Student: The target is a bacterial YCII-related domain-containing protein.

Target sequence: MTRYLISFNDGAMDHIPAAEMPDVGKASHEVVQEAVNAGVWVFGGGLERQRASVVATDGTVTDGPYPETKEVVGGFAVVDVATREEALVWAAKIAAGCRCAQEVRELMDDPETDAMLRAAAGR

Starting nanobody sequence: EVQLVESGGGLVQPGRSLTLSCAASGFSVSDAIMGWYRQAPGKQRELVAAIIGERLIYADSVKGRFTISRDNAKNSIYLQMNSLRPEDTALYYCAAFDLKKLSSDYWGQGTQVTVSS

In silico complex, binder last:
Amino acid sequence: MTRYLISFNDGAMDHIPAAEMPDVGKASHEVVQEAVNAGVWVFGGGLERQRASVVATDGTVTDGPYPETKEVVGGFAVVDVATREEALVWAAKIAAGCRCAQEVRELMDDPETDAMLRAAAGR
Amino acid sequence: EVQLVESGGGLVQPGRSLTLSCAASGFSVSDAIMGWYRQAPGKQRELVAAIIGERLIYADSVKGRFTISRDNAKNSIYLQMNSLRPEDTALYYCAAFDLKKLSSDYWGQGTQVTVSS
Repeated sequence: MTRYLISFNDGAMDHIPAAEMPDVGKASHEVVQEAVNAGVWVFGGGLERQRASVVATDGTVTDGPYPETKEVVGGFAVVDVATREEALVWAAKIAAGCRCAQEVRELMDDPETDAMLRAAAGR
Repeated sequence: EVQLVESGGGLVQPGRSLTLSCAASGFSVSDAIMGWYRQAPGKQRELVAAIIGERLIYADSVKGRFTISRDNAKNSIYLQMNSLRPEDTALYYCAAFDLKKLSSDYWGQGTQVTVSS
């Protein structure tokens, strides 16, 4: 099983009329429910556009995004599936529900963090 | 009313071929993500092949042996299964996600494929 990031850029949903957004929300949540029922949903959500901040290693906070940023994340989902091909099918369903294209990237395995999460769930 | 009706399953010897068919009604297969899934006893349902737009997607275990296709005039999809192996034994399901209706899933009843001597 491998985790995949399925994401879209900020602005990708701007073409959707406001009157249709409730339908988009319903369709996208039906896809989420399907993924939960299939046991593949890890987490996800839309990002608020209003604010970004950059926190430097010395704790300094400035307004973001970075001036050279070409693409800004607008929303994402993480799914845990057996193959990249399965992730592409889920991404296609999410793209249809959200009415915007989705990028698919494989997450690195992180067994150390996974162990921390298991320990926390045991408490 | 959306319906998916699979056919073409059966008992076959290893190394032989079968063609599965899925006839769709209530939507156009050209407006959907169409796929074949299978479930063997005691295993989870797994993706076998899918059509997303014009892209064909195959599980590694069937790549080079199975071919998915779509016939828009007959509103159907097919799975050509060559060089069948005992481990291909499963209940095969046709599945659809209708991109125009934005509904999340429709499933057929399944057709059994058994590969045995």

Tutor: All structures and binding outcomes here are computed predictions, and none is an experimental measurement.

Student: Numbering sequentially along each chain, the first trial is L99→F in the binder's CDR3. What happens?

Tutor: The starting design has no reliable placement on the target, so L99 has no contacts to name. Predicted binding is weaker than for the parent, meaning the best design so far, and the mutation is dropped. The variant cannot be placed reliably either, which leaves the cost of the aromatic ring unexplained.

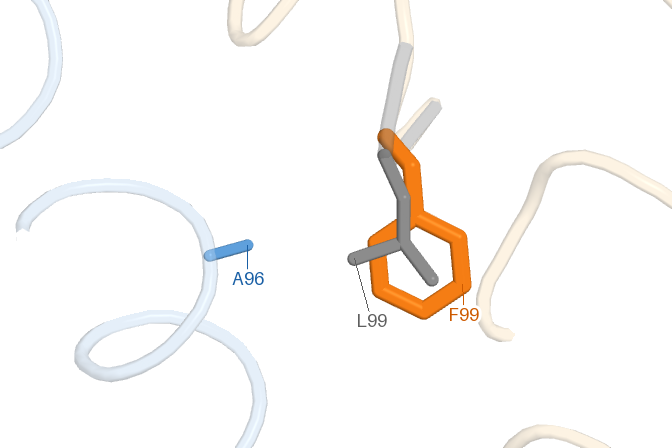
Binder mutation L99→F, with the old side chain in gray, the new one in orange and target residue A96 in blue. Only one of the repeated predictions is pictured each time, with dashes for its possible hydrogen bonds; the text follows the consensus of the predictions, so the two can differ.

Student: What about S104→Y, a much larger side chain in the same loop?

Tutor: The serine's partners are unknown. Tyrosine weakens predicted binding, so serine stays. The pose remains uncertain, and no contact accounts for the loss.

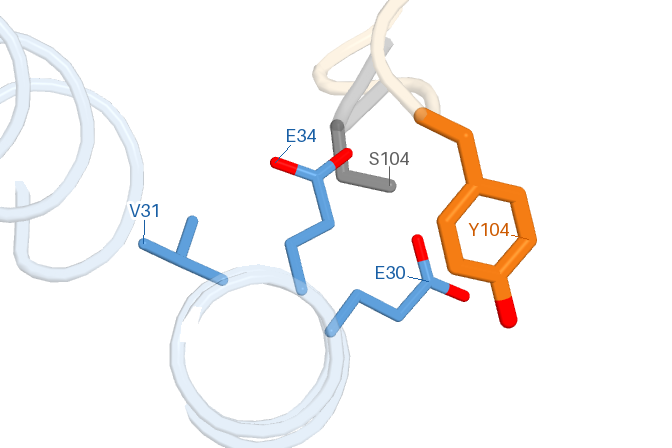
Binder mutation S104→Y, shown with target residues E30, V31 and E34.

Student: In CDR2, A50→W replaces a methyl group with the largest side chain. How does that fare?

Tutor: A50 has no dependable contacts in this parent. Predicted binding is weaker, and the parent is kept. Tryptophan may be too bulky here, though there is no settled pose to confirm that.

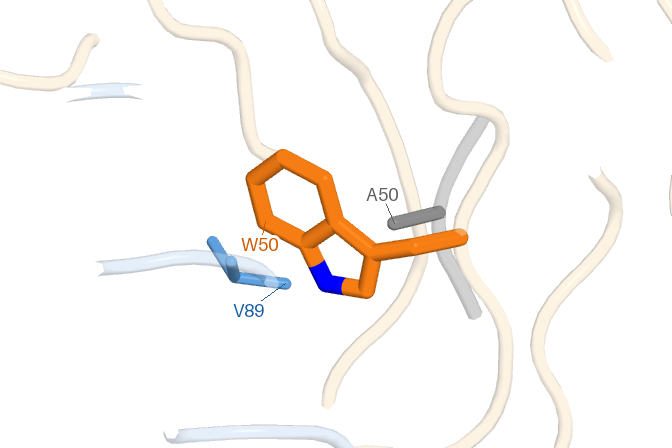
Binder mutation A50→W, shown with target residue V89.

Student: And tryptophan in CDR1, with I33→W?

Tutor: What I33 touches is also unclear at this stage. The variant is predicted to bind more weakly and is set aside. Its placement is too uncertain to supply a reason.

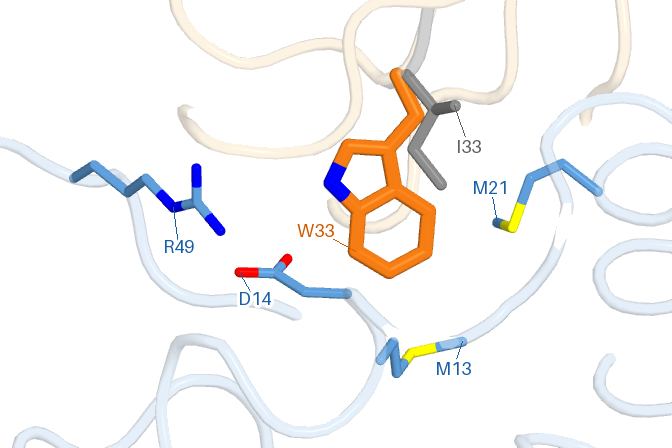
Binder mutation I33→W, with the old binder laid onto the new pose beside target residues M13, D14, M21 and R49.

Student: I52→V trims a single carbon from a CDR2 side chain. Does that register?

Tutor: I52 cannot be assigned partners in the parent. With valine, predicted binding is weaker, so isoleucine remains. A shorter side chain might bury less nonpolar surface, but the unresolved pose makes that a guess.

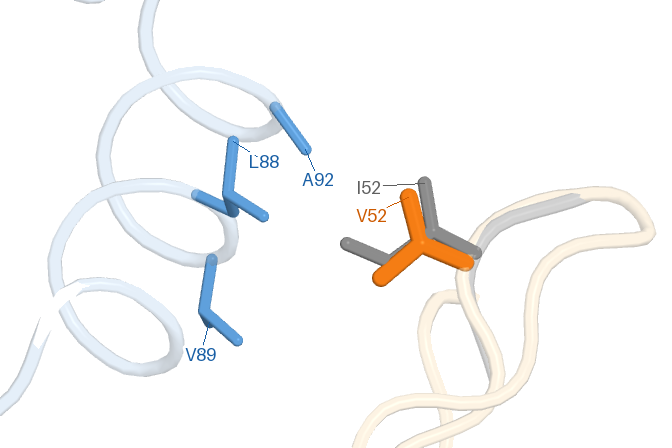
Binder mutation I52→V, shown with target residues L88, V89 and A92.

Student: What does a negative charge in CDR1 do, with I33→E?

Tutor: We again start from an isoleucine with unknown contacts. Predicted binding weakens, and the mutation is discarded. There is still no trustworthy pose, so all we learn is that isoleucine outperforms both a large ring and an acid.

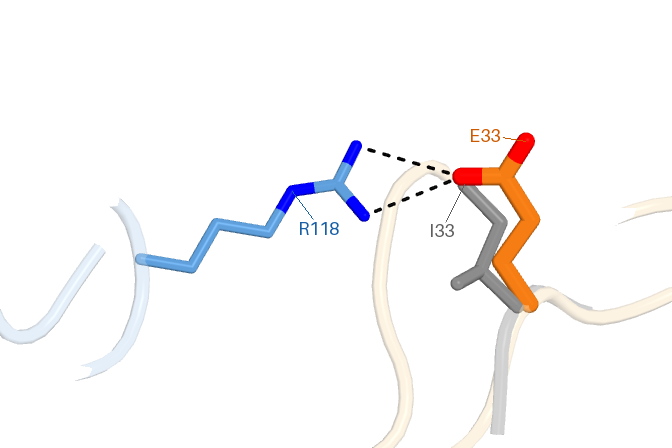
Binder mutation I33→E, with the old binder laid onto the new pose beside target residue R118.

Student: L102→N makes a CDR3 residue polar at roughly the same size. What follows?

Tutor: The leucine has no established partners in this parent. Weaker predicted binding follows, and leucine is retained. Its nonpolar character may matter, although the asparagine variant gives no firm geometry to check.

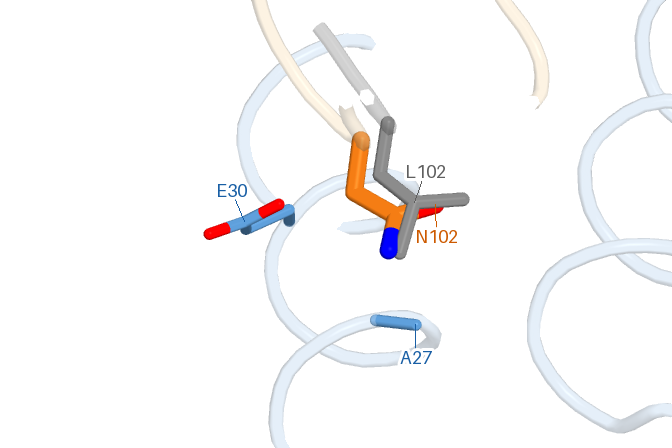
Binder mutation L102→N, with the old binder laid onto the new pose beside target residues A27 and E30.

Student: Next door, S103→A removes a hydroxyl. What is the effect?

Tutor: The contacts of S103 are undefined. Predicted binding is about the same, so the parent stands. The alanine only grazes target E30 and E34, which suggests that it contributes little.

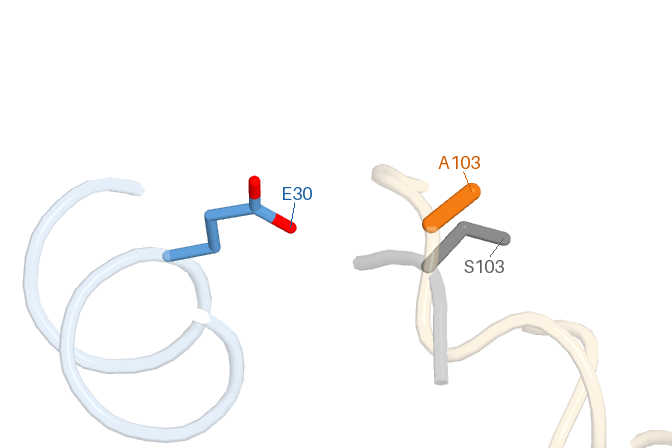
Binder mutation S103→A, shown with target residue E30.

Student: How about F97→S, which takes an aromatic ring out of CDR3?

Tutor: The parent offers no reliable view of what that ring touches. Predicted binding is essentially unchanged, and phenylalanine stays. The serine rests against target K93 and hydrogen bonds to it, so a polar contact may offset whatever the ring provides.

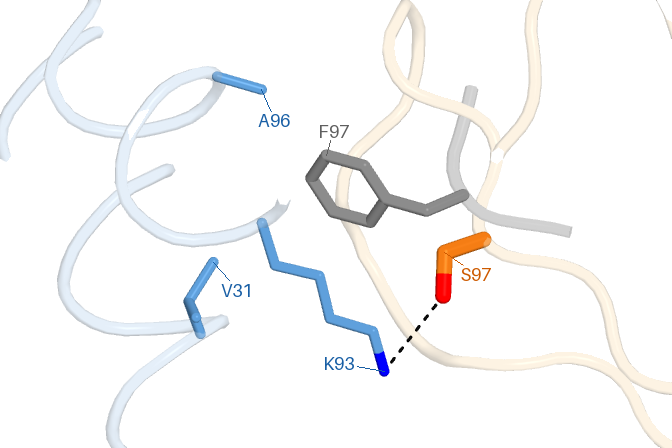
Binder mutation F97→S, shown with target residues V31, K93 and A96.

Student: I57→L exchanges a CDR2 residue for its isomer. What comes of it?

Tutor: I57 has no contacts we can trust. Predicted binding is far stronger, and this variant becomes the parent. The binder now has a defined pose, with L57 lying against target E85 and L88, both helical residues.

The two side chains have the same size and similar hydrophobicity, but isoleucine branches next to the backbone, while leucine branches one carbon farther out. That shape probably fits better against target L88 and the nonpolar stem of E85.

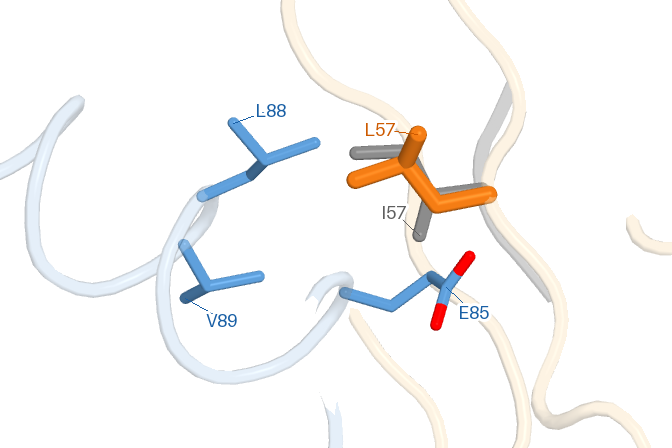
Binder mutation I57→L, shown with target residues E85, L88 and V89.

Student: With L57 carried forward, what does A50→I do in CDR2?

Tutor: In the parent, A50 just brushes target V89. Isoleucine makes predicted binding far weaker and is rejected. The binder loses its defined pose. Since tryptophan also does poorly here, the likely explanation is limited room: a light contact need not mean there is a cavity to fill.

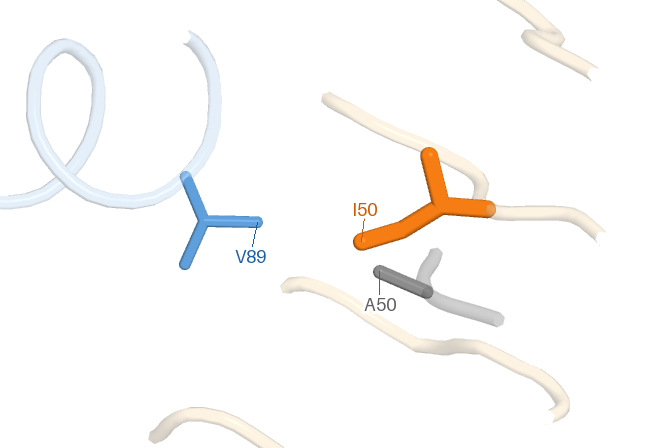
Binder mutation A50→I, shown with target residue V89.

Student: Back in CDR3, how does L102→T compare?

Tutor: L102 sits against target A27 and A96. Predicted binding is much weaker with threonine, so leucine is kept. The variant has no dependable placement. Those alanines offer a low, nonpolar surface that a short, polar side chain probably covers poorly, a reading that also fits the asparagine result.

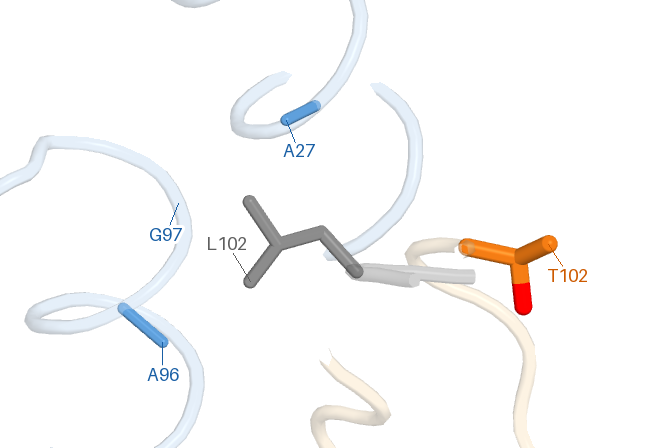
Binder mutation L102→T, with the variant laid onto the parent's pose beside target residues A27, A96 and G97.

Student: What if CDR2 takes a larger hydrophobic residue, with L57→W?

Tutor: L57 contacts target E85 and L88. This trial gives far weaker predicted binding, and the parent is unchanged. The pose becomes uncertain again. With both isoleucine and tryptophan well behind leucine, the position seems to select for shape beyond simple hydrophobicity.

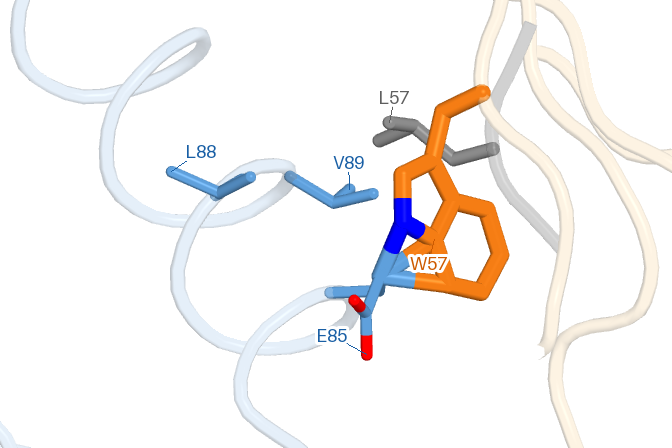
Binder mutation L57→W, shown with target residues E85, L88 and V89.

Student: F97→Y adds a hydroxyl to the ring in CDR3. How does it do?

Tutor: F97 lies against target V31 and K93. Predicted binding is stronger, and Y97 joins L57 in the new parent. The tyrosine still leans on K93, though the V31 contact is absent from this model and no new hydrogen bond to the target appears.

The contacts therefore don't explain the gain. One possibility is that a ring with a polar tip suits lysine, which has a nonpolar stem and a charged end. Phenylalanine and serine each offer only part of that combination.

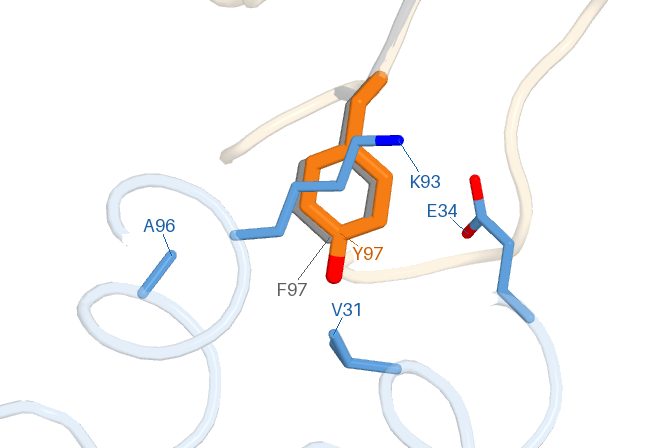
Binder mutation F97→Y, shown with target residues V31, E34, K93 and A96.

Student: D105→T removes a negative charge from CDR3. What is the aspartate doing, and what changes?

Tutor: D105 forms a salt bridge with target K93 and a backbone hydrogen bond with target E34. It also presses against E34, bringing like charges close together. The mutation strengthens predicted binding and is carried into the parent.

T105 keeps the backbone hydrogen bond and makes further hydrogen bonds to E34 and K93. A neutral hydroxyl can both donate and accept, which suits a spot between an acid and a base. Those bonds and the relief from repulsion probably outweigh the lost salt bridge.

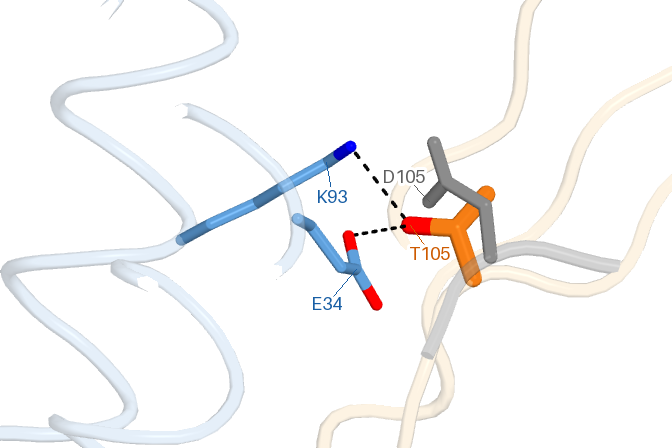
Binder mutation D105→T, shown with target residues E34 and K93.

Student: How does the CDR1 mutation I33→E behave in this parent?

Tutor: Here I33 nestles against target A92 and K93. Predicted binding is far weaker, so isoleucine stays. The glutamate touches target V89 and K93, but makes no salt bridge with the lysine and no longer contacts A92. Elsewhere, binder L99 gains contact with target A96, while binder L57 loses contact with target E85.

Placing a charge on a largely nonpolar patch probably costs hydration and shifts the fit. A nearby lysine does not guarantee compensation.

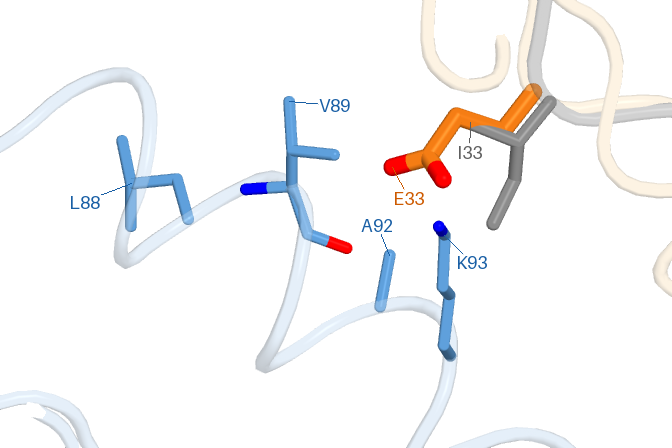
Binder mutation I33→E, shown with target residues L88, V89, A92 and K93.

Student: And T105→H, which puts a different hydrogen-bonding group in CDR3?

Tutor: T105 hydrogen bonds to target E34 and K93, and has the backbone bond to E34 as well. With histidine, predicted binding is much weaker, and threonine is retained. No reliable pose remains. The larger, rigid ring may be unable to put its donor and acceptor where the compact hydroxyl sits.

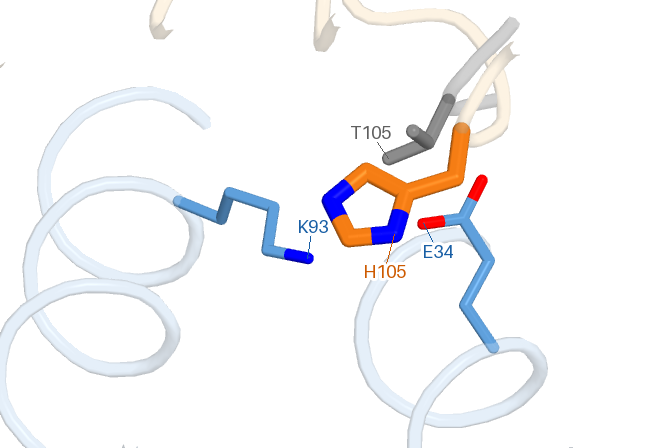
Binder mutation T105→H, shown with target residues E34 and K93.

Student: Which design comes out best overall?

Tutor: It is the one carrying I57→L, F97→Y and D105→T. Its predicted binding is far stronger than that of the starting design, and its interface is modelled with moderate confidence.

Final sequence: EVQLVESGGGLVQPGRSLTLSCAASGFSVSDAIMGWYRQAPGKQRELVAAIIGERLLYADSVKGRFTISRDNAKNSIYLQMNSLRPEDTALYYCAAYDLKKLSSTYWGQGTQVTVSS

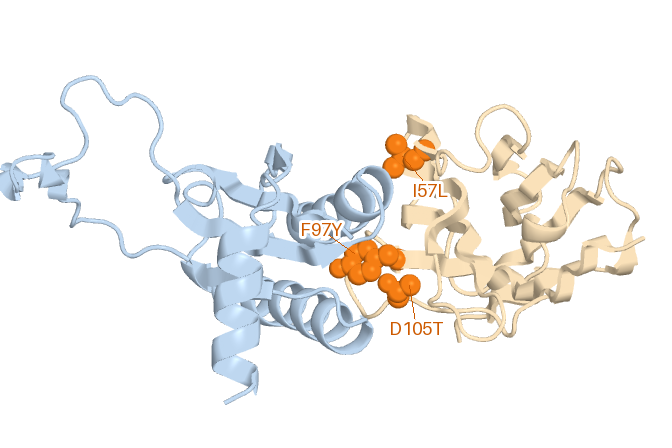
The whole final complex, with the target in pale blue, the binder in pale orange and the side chains that differ from the start as orange spheres.

Student: So what does this target want from a binder?

Tutor: The predictions favor closely fitted aliphatic side chains on its helices. Binder L57 meets target E85 and L88, and gives the largest gain. Binder I33 covers target A92 and K93, binder I52 covers target V89 and A92, and binder L102 spans target A27 and A96.

Around target K93, they favor neutral residues with a hydroxyl: tyrosine at binder position 97, which touches both V31 and K93 in the final model, and a compact threonine at 105, which links target E34 and K93.

The framework also takes part, though no trial tests it. Binder L47 contacts target E85 and E86, with a backbone hydrogen bond to E86. Binder K63 forms a salt bridge with target E85, while binder D60 brings a like charge near that same glutamate.

In the binder, the predictions argue against bulk at 50, tryptophan at 33 or 57, isoleucine at 57, shortening 52 to valine, and small polar residues at 102. They also disfavor an acid at 33 or 105, even with target K93 nearby, and histidine in place of the threonine at 105.